A binder to this site on the Coenzyme Q-binding protein COQ10 START domain-containing protein faces a mixed, largely helical surface, where nonpolar side chains lie among acidic and basic ones. Covering nonpolar groups is generally favorable, but taking water away from a charge is costly unless a partner replaces it. The binder was a 113-residue nanobody, numbered here sequentially along its chain rather than by an antibody scheme. All structures and binding effects below were computed, not measured.

Target sequence: MPPGDRCAISRRPDCNAATVRSALRIRMDAPLERVFALAADVERWPEWLPHYRYVRRLPNRAGERRFAMGARRGPIPVRWEAIQRPHPSEGVIEFEHTGGVTRGMQVAWRLSQGDDGVDVTIEHQLSLKWPVIGELVASWVIGPQFVEAIARRTLRRIKQLSEDGLGARADEAAL

Starting nanobody: DVQLQASGGGSVQAGGSLRLSCVASQNISRFFIMGWYRQVPGSQRERVALIFGDDIDYAGSVEGRFTISRDNAKNSIYLQMNNLKPEDSAVYYCRAINLLDYWGQGTQVTVSS

Backbone model:
């Protein structure tokens, strides 16, 4: 009798997995390092980003930057835990969701220097390992739509913040 | 408004050491990114070492030789430069970033063969 699982080829590391991907892009007319600082300093996000209720540093293991994060999508609270891995020399900030409905989601902010500013892309990837019902809910309704909506608002607000001081600091840099 | 004052440059022979200091006019714990850049005449400023949050990042050319550190009580960051090479000769600038981007005045480092 054949096995009940059809993913026997690769030792079933991702036998009933499905991958959901999305990308959000925005241009910010600001220096790359400034955009990076605003995007990486998540503990300050509740001060800058009205849709964030809190970001709390969790006890870290072996130098990990671990956070409990709470935001809202309209009136609906959304909470997760994540590990953040900033790579300033590459212009990359990675997040791995370690708790909540989106557990296992990989997020990457990619900053690349353009002609007159920084191109910022947020990529989300979620590999679904739940039973079939959980996979359908996470891939279609709860995970990507909630995270993407929060991420889109985050990008817009960081764009505003990074661009507000553009002219005021040029004189100091020239000294 | 924030002022950054860099100091500690000078001349040294190859293999020697120098320690750069950067003093801020405000509490440095408020800057997510602080660090050091350097510039050789005719080139762009290049990153040397950054502190971001609790983590540190070094340029590959200085890793293992340079150490960046922070002293919040003195509102200062430092760059300990060991085993200096002639290619480390440059003007060194400190930088601090929060909502705004601040640069210090440079301090010259000259490494002779």
């Amino acid at each position: 009798m054949p096995p009940g699982d059809r993913c026997a080829i690769s030792r079933r590391p991702d036998c009933n997995a499905a991958t959901v991907r999305s990308a959000l892009r925005i241009r910010m007319d600001a220096p790359l390092e400034r955009v990076f600082a605003l995007a990486a300093d998540v503990e300050r996000w509740p001060e800058w980003l009205p849709h964030y209720r809190y970001v709390r540093r969790l006890p870290n293991r072996a130098g990990e930057r671990r956070f409990a994060m709470g935001a809202r999508r309209g009136p609906i609270p959304v909470r997760w835990e994540a590990i953040q891995r900033p790579h300033p020399s590459e212009g990359v900030i990675e997040f791995e969701h370690t708790g909540g409905v989106t557990r296992g989601m990989q997020v990457a902010w990619r900053l690349s220097q353009g002609d007159d500013g920084v191109d910022v892309t947020i990529e989300h990837q979620l590999s679904l390992k739940w039973p079939v019902i959980g996979e359908l809910v996470a891939s279609w309704v709860i995970g990507p739509q909630f995270v993407e909506a929060i991420a889109r608002r985050t990008l817009r607000r960081i764009k505003q913040l990074s661009e507000d001081g553009l002219g005021a600091r040029a004189d100091e840099a020239a000294l | 408004d924030v002022q950054l004052q860099a100091s500690g440059g000078g001349s040294v022979q190859a293999g020697g050491s120098l320690r750069l200091s950067c003093v801020a006019s405000q509490n440095i714990s408020r800057f997510f990114i602080m660090g050091w850049y350097r510039q050789v005449p005719g080139s762009q400023r290049e990153r040397v070492a950054l502190i971001f949050g609790d983590d540190i990042d070094y340029a590959g050319s200085v890793e293992g030789r340079f150490t960046i550190s922070r002293d919040n009580a003195k509102n200062s960051i430092y760059l300990q430069m060991n085993n200096l090479k002639p290619e480390d000769s440059a003007v060194y600038y400190c930088r601090a970033i929060n909502l705004l981007d601040y640069w210090g005045q440079g301090t010259q480092v000259t490494v002779s063969s």

The starting design had no reliably predicted position on the target.

## Step 1: F32W/L99V/L100D

Taking on F32W/L99V/L100D was predicted to impair the binder's engagement with the target. The mutations enlarged a CDR1 ring, shortened one CDR3 leucine and made the next acidic. Neither design docked convincingly, so contacts could not explain the loss.

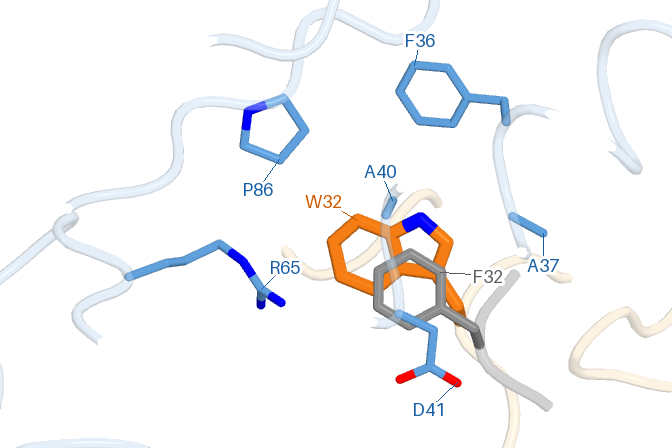
F32W, with the old side chain in gray, the new one in orange and target residues, including F36, A37, A40 and D41, in blue. Throughout, dashed lines are the polar contacts of just the one model drawn; the discussion ignores those that don't recur across predictions.

## Step 2: F32L

Against the starting design, F32L was expected to lose on binding. Leucine kept this CDR1 position nonpolar but removed its ring, which may have mattered, although the placement remained too uncertain to tell.

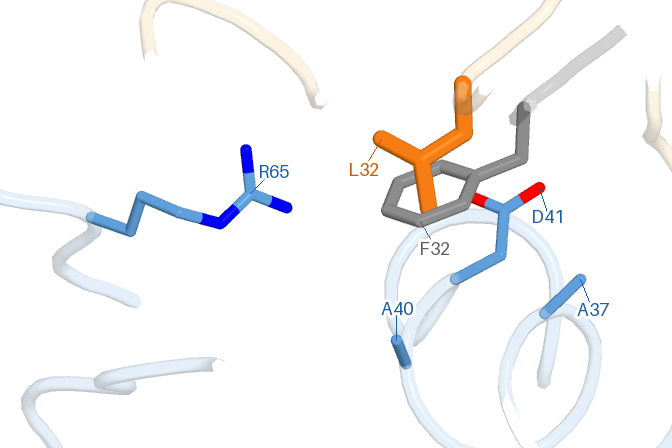
F32L with target A37, A40, D41 and R65.

## Step 3: I33G/G53Y/D57I/L100D

With I33G/G53Y/D57I/L100D, binding was expected to decrease relative to the start. CDR1 lost a side chain, CDR2 gained hydrophobic bulk and CDR3 gained a charge. No trustworthy pose emerged, and no single mutation could be blamed.

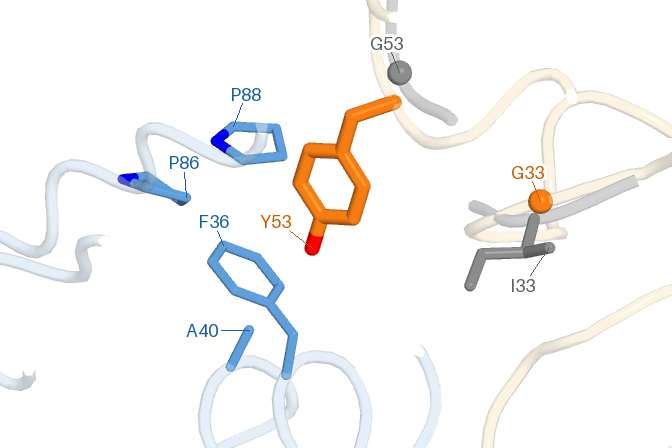
G53Y and I33G near target F36, A40, P86 and P88, with the old binder laid onto the new pose.

## Step 4: F32L/G53S/D101A

After F32L/G53S/D101A, the binder was predicted to bind more loosely than the start. Adding a hydroxyl in CDR2 and removing a CDR3 charge did not rescue F32L, and the interface stayed unresolved.

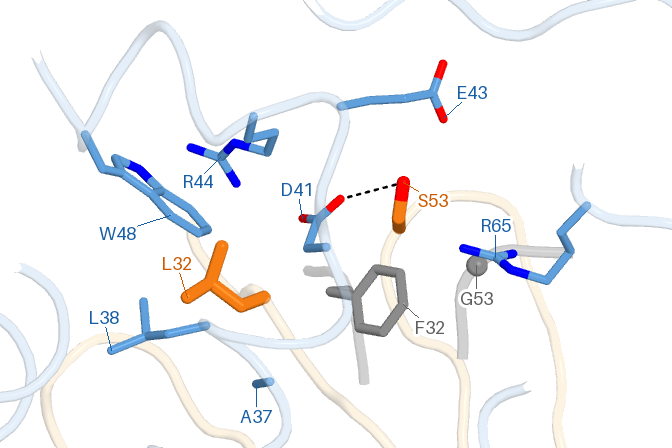
F32L and G53S with target residues including A37, D41, R44 and R65.

## Step 5: D57V

Modelled with the target, the D57V variant seemed to bind about as well as the start. Replacing a CDR2 carboxylate, the valine grazed target P88 and S89. A small nonpolar group suits a proline ring, but the contact was marginal, and the starting design was retained.

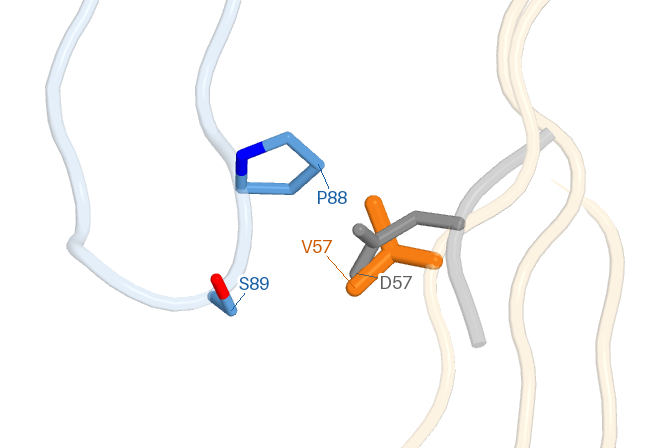
D57V beside target P88 and S89.

## Step 6: F32K

Giving the binder F32K was predicted to weaken its engagement, again without a dependable pose. A flexible cation had now fared poorly at this CDR1 position, as had leucine, suggesting that the phenyl ring was useful.

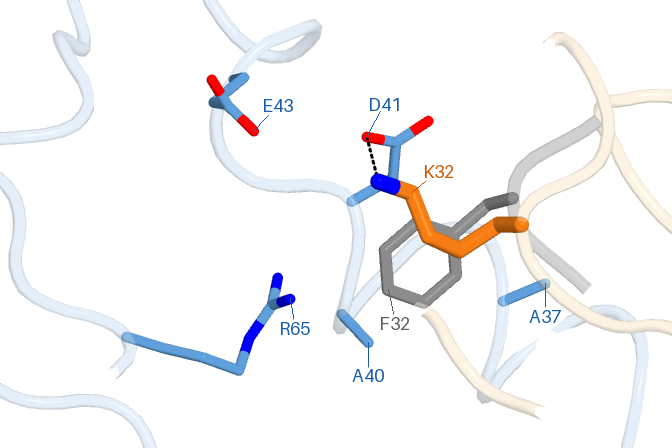
F32K with target A37, A40, D41, E43 and R65.

## Step 7: L100G

Against the start, L100G was predicted to win on binding, and it became the best design so far. The binder now had a credible placement, with its G100 just brushing target R34 and L166. So little contact suggested an indirect benefit: glycine may have removed an obstruction or let CDR3 adopt a better-fitting shape.

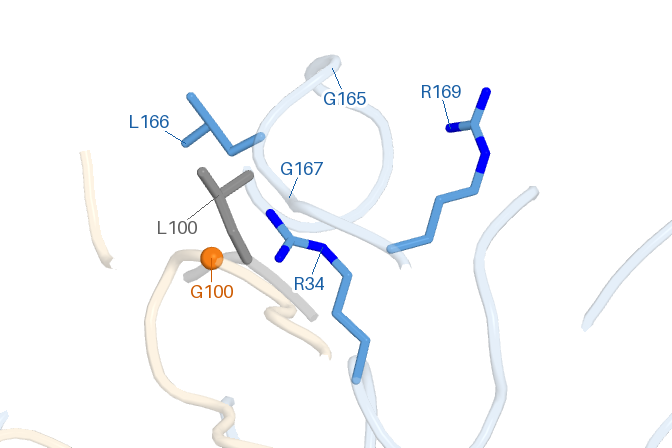
L100G near target R34, L166 and R169.

## Step 8: I33F

Once I33F was added, binding was expected to increase over the L100G design, and the mutation was kept. In CDR1, the isoleucine had rested on target A37, whereas the phenylalanine covered both target E33 and A37. The broader side chain plausibly fitted the helix better, even though binder F32 gave up its own contact with target A37.

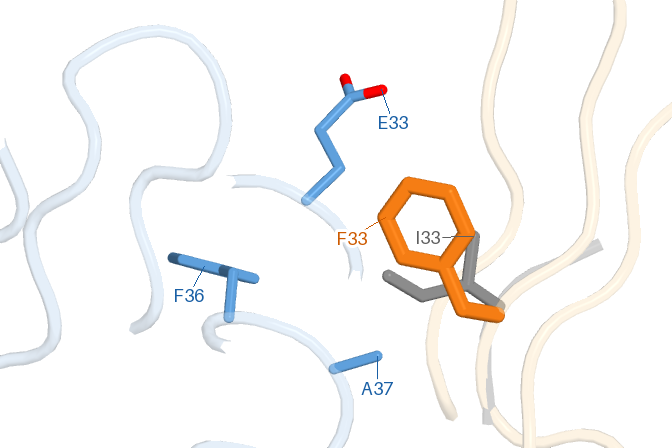
I33F with target E33, F36 and A37.

## Step 9: D101N

After D101N, the binder was predicted to bind far more loosely, and the mutation was dropped. D101 in CDR3 had lain against target R34, and with asparagine the complex could no longer be placed reliably. Asparagine is similar in size but neutral, so lost attraction to the arginine was a possible cause, although no salt bridge had been modelled.

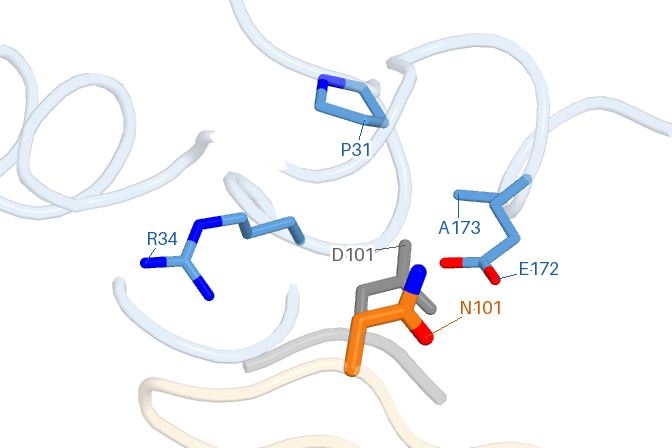
D101N with target P31, R34, E172 and A173.

## Step 10: N98G

The modelled N98G variant seemed no different as a binder from the best design so far, and it was not kept. Both residues made only glancing contact with target R34 and L38, so this CDR3 side chain apparently contributed little.

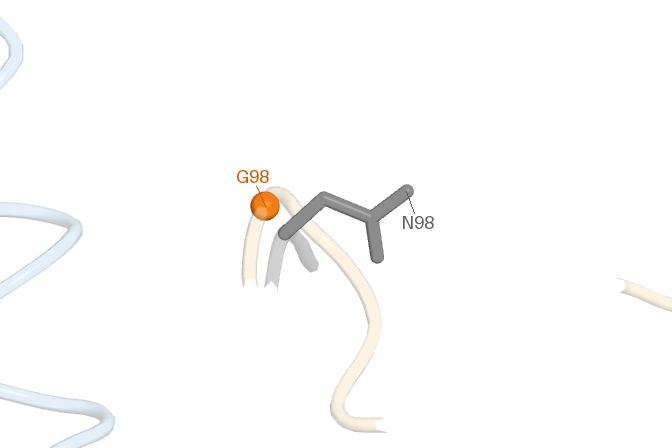
N98G, with no target residue close enough to be drawn.

## Step 11: F32Y/D55T/D57V/N98G

Taking on F32Y/D55T/D57V/N98G was predicted to enhance engagement, and all four were carried forward. The pose shifted. Binder F32 had sat against target A40, D41 and R65, while Y32 lay along the helix at target F36, A37, A40 and D41. In CDR2, T55 settled on target P88, where the aspartate had only skimmed target R65. Binder V57 lost the aspartate's hydrogen bond to target S89 and met it and P88 only lightly. G98 in CDR3 remained peripheral.

Elsewhere, binder D54 gained a salt bridge to target R65, binder F52 moved from target P86 onto E33 and F36, and binder F33 left target A37. D57V and N98G had each been neutral alone on earlier designs, which pointed toward F32Y, D55T or the combination without isolating a cause.

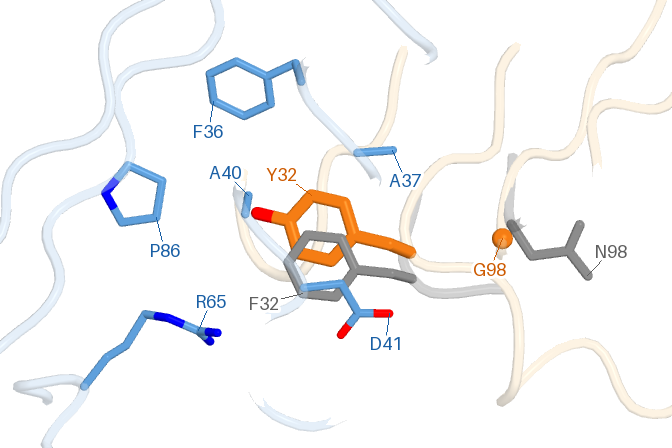
F32Y and N98G, with target residues including F36, A37, A40 and D41.

## Step 12: G53D

Against the best design so far, G53D was expected to lose on binding and was discarded. The CDR2 glycine had made no lasting contact, while the aspartate formed salt bridges with target R57 and R65. However, binder F52 slid from target E33 and F36 to P86, and binder F33 traded target E33 for F36 and A37. That rearrangement, or the cost of desolvating the charges, may have outweighed the new ion pairs.

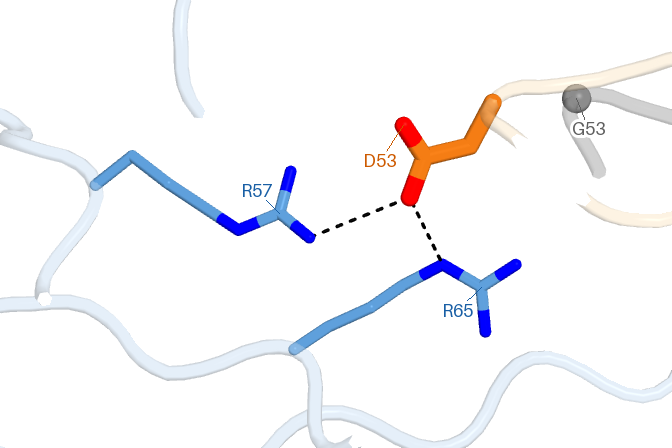
G53D with target R57 and R65.

## Step 13: R30D/L99I/Y102H

With R30D/L99I/Y102H, binding was expected to stay level, so the best design so far was unchanged. In CDR1, D30 made a salt bridge with target R44, which the arginine had hardly reached. In CDR3, I99 preserved the leucine's backbone hydrogen bond to target R34 and its packing against target W48, while position 102 stayed off the interface. Binder W103 also gained contact with target A170, yet these additions brought no net predicted benefit.

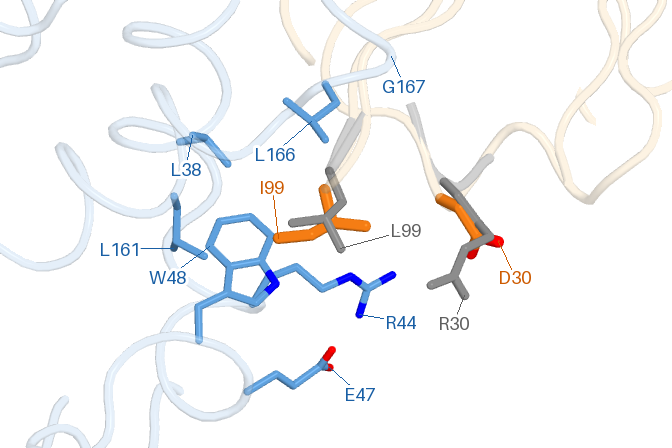
L99I and R30D with target residues including L38, R44 and W48.

## Step 14: I56T

After I56T, the binder was predicted to bind much more loosely, and isoleucine was retained. Neither residue at this CDR2 position touched the target consistently. Even so, the pose shifted: binder F52 left target E33 and F36, and binder F33 moved from target E33 to F36, A37 and P88. The isoleucine may have supported the loop from within, in a way the smaller, more polar threonine could not.

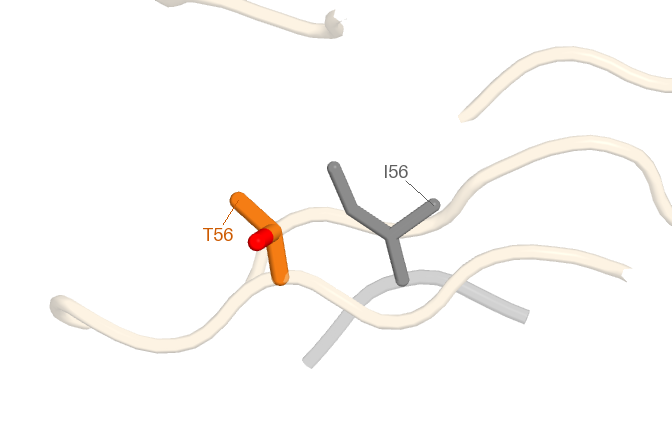
I56T, with no target residue near enough to show.

## Step 15: Y32K/F33R/D54H/G100F

In the modelled complex, Y32K/F33R/D54H/G100F appeared to give a far weaker binder, and it was rejected. No credible pose remained. The mutations replaced both CDR1 rings on the target helix with cations, removed the CDR2 acid paired with target R65, and restored bulk at CDR3 position 100 beside target R34. Any of these could have contributed.

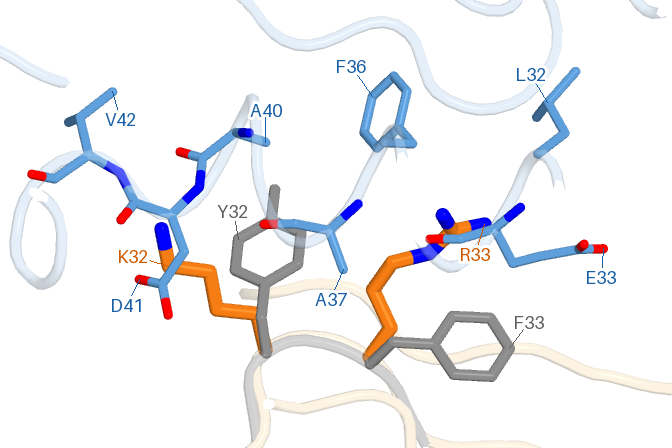
Y32K and F33R near target E33, F36, A37 and D41, with the variant laid onto the earlier design's pose.

## Step 16: F52S/G53D/D54E

Adopting F52S/G53D/D54E in CDR2 was predicted to strengthen engagement, and all three were kept. Binder F52 had covered target E33, F36 and P88, whereas S52 made no steady contact. Binder F33 left target E33 for F36, A37 and P88, possibly using the vacated space. The longer binder E54 kept the salt bridge to target R65 and also packed against it.

G53D, unfavorable alone, was tolerated here without lasting target contact. Binder F33 had made the same contacts in the poor I56T variant, so they could not by themselves explain the gain.

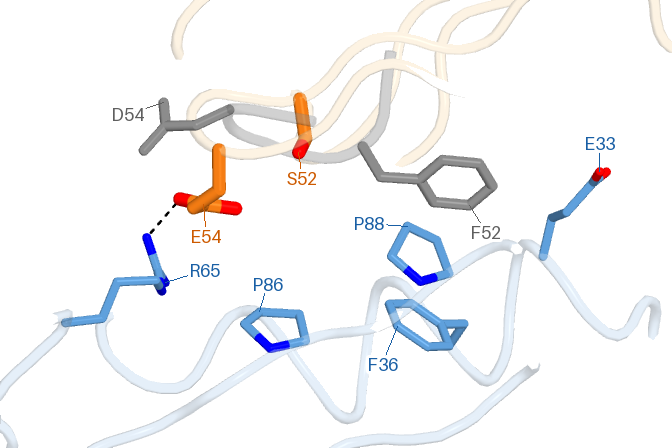
D54E and F52S with target E33, F36, R65, P86 and P88.

## Step 17: F33L

Against the best design so far, F33L lost on computed binding and was not adopted. The CDR1 phenylalanine had spanned target F36, A37 and P88, but leucine reached only A37. Hydrophobicity alone seemed insufficient without the ring's reach and flat face.

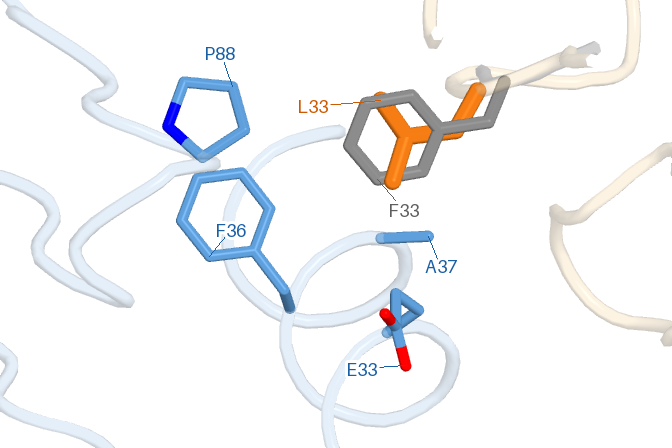
F33L with target E33, F36, A37 and P88.

## What the predictions favored

The best design overall came from step 16 and was predicted to bind far better than the start, with a confidently modelled interface. It carried F32Y/I33F/F52S/G53D/D54E/D55T/D57V/N98G/L100G.

Final nanobody: DVQLQASGGGSVQAGGSLRLSCVASQNISRFYFMGWYRQVPGSQRERVALISDETIVYAGSVEGRFTISRDNAKNSIYLQMNNLKPEDSAVYYCRAIGLGDYWGQGTQVTVSS

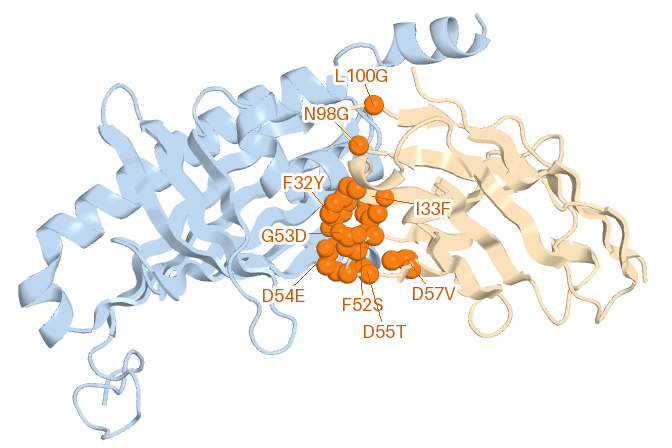
The whole final complex, with the target in pale blue, the binder in pale orange and side chains that differ from the start as orange spheres.

The predictions favored two aromatic residues in CDR1, with Y32 along target F36, A37, A40 and D41, and F33 bridging that helix and target P88. In CDR2, the favored design placed small, uncharged T55 and V57 against target P88 and an acid at position 54 against target R65. Binder R47 in the framework and R95 in CDR3 both paired with target E33, and binder I97 lay on target E33 and R34, although none of the three was varied. CDR3 also offered an aliphatic residue at 99, contacting target W48 and hydrogen bonding through its backbone to target R34, followed by glycine at 100 and aspartate at 101.

The predictions argued against leucine or lysine at binder position 32, aliphatic residues at 33, bulk at 100, neutralizing D101 and replacing I56 with threonine. They also gave no reason to add salt bridges for their own sake, since variants with new pairs to target R44 or R57 did no better.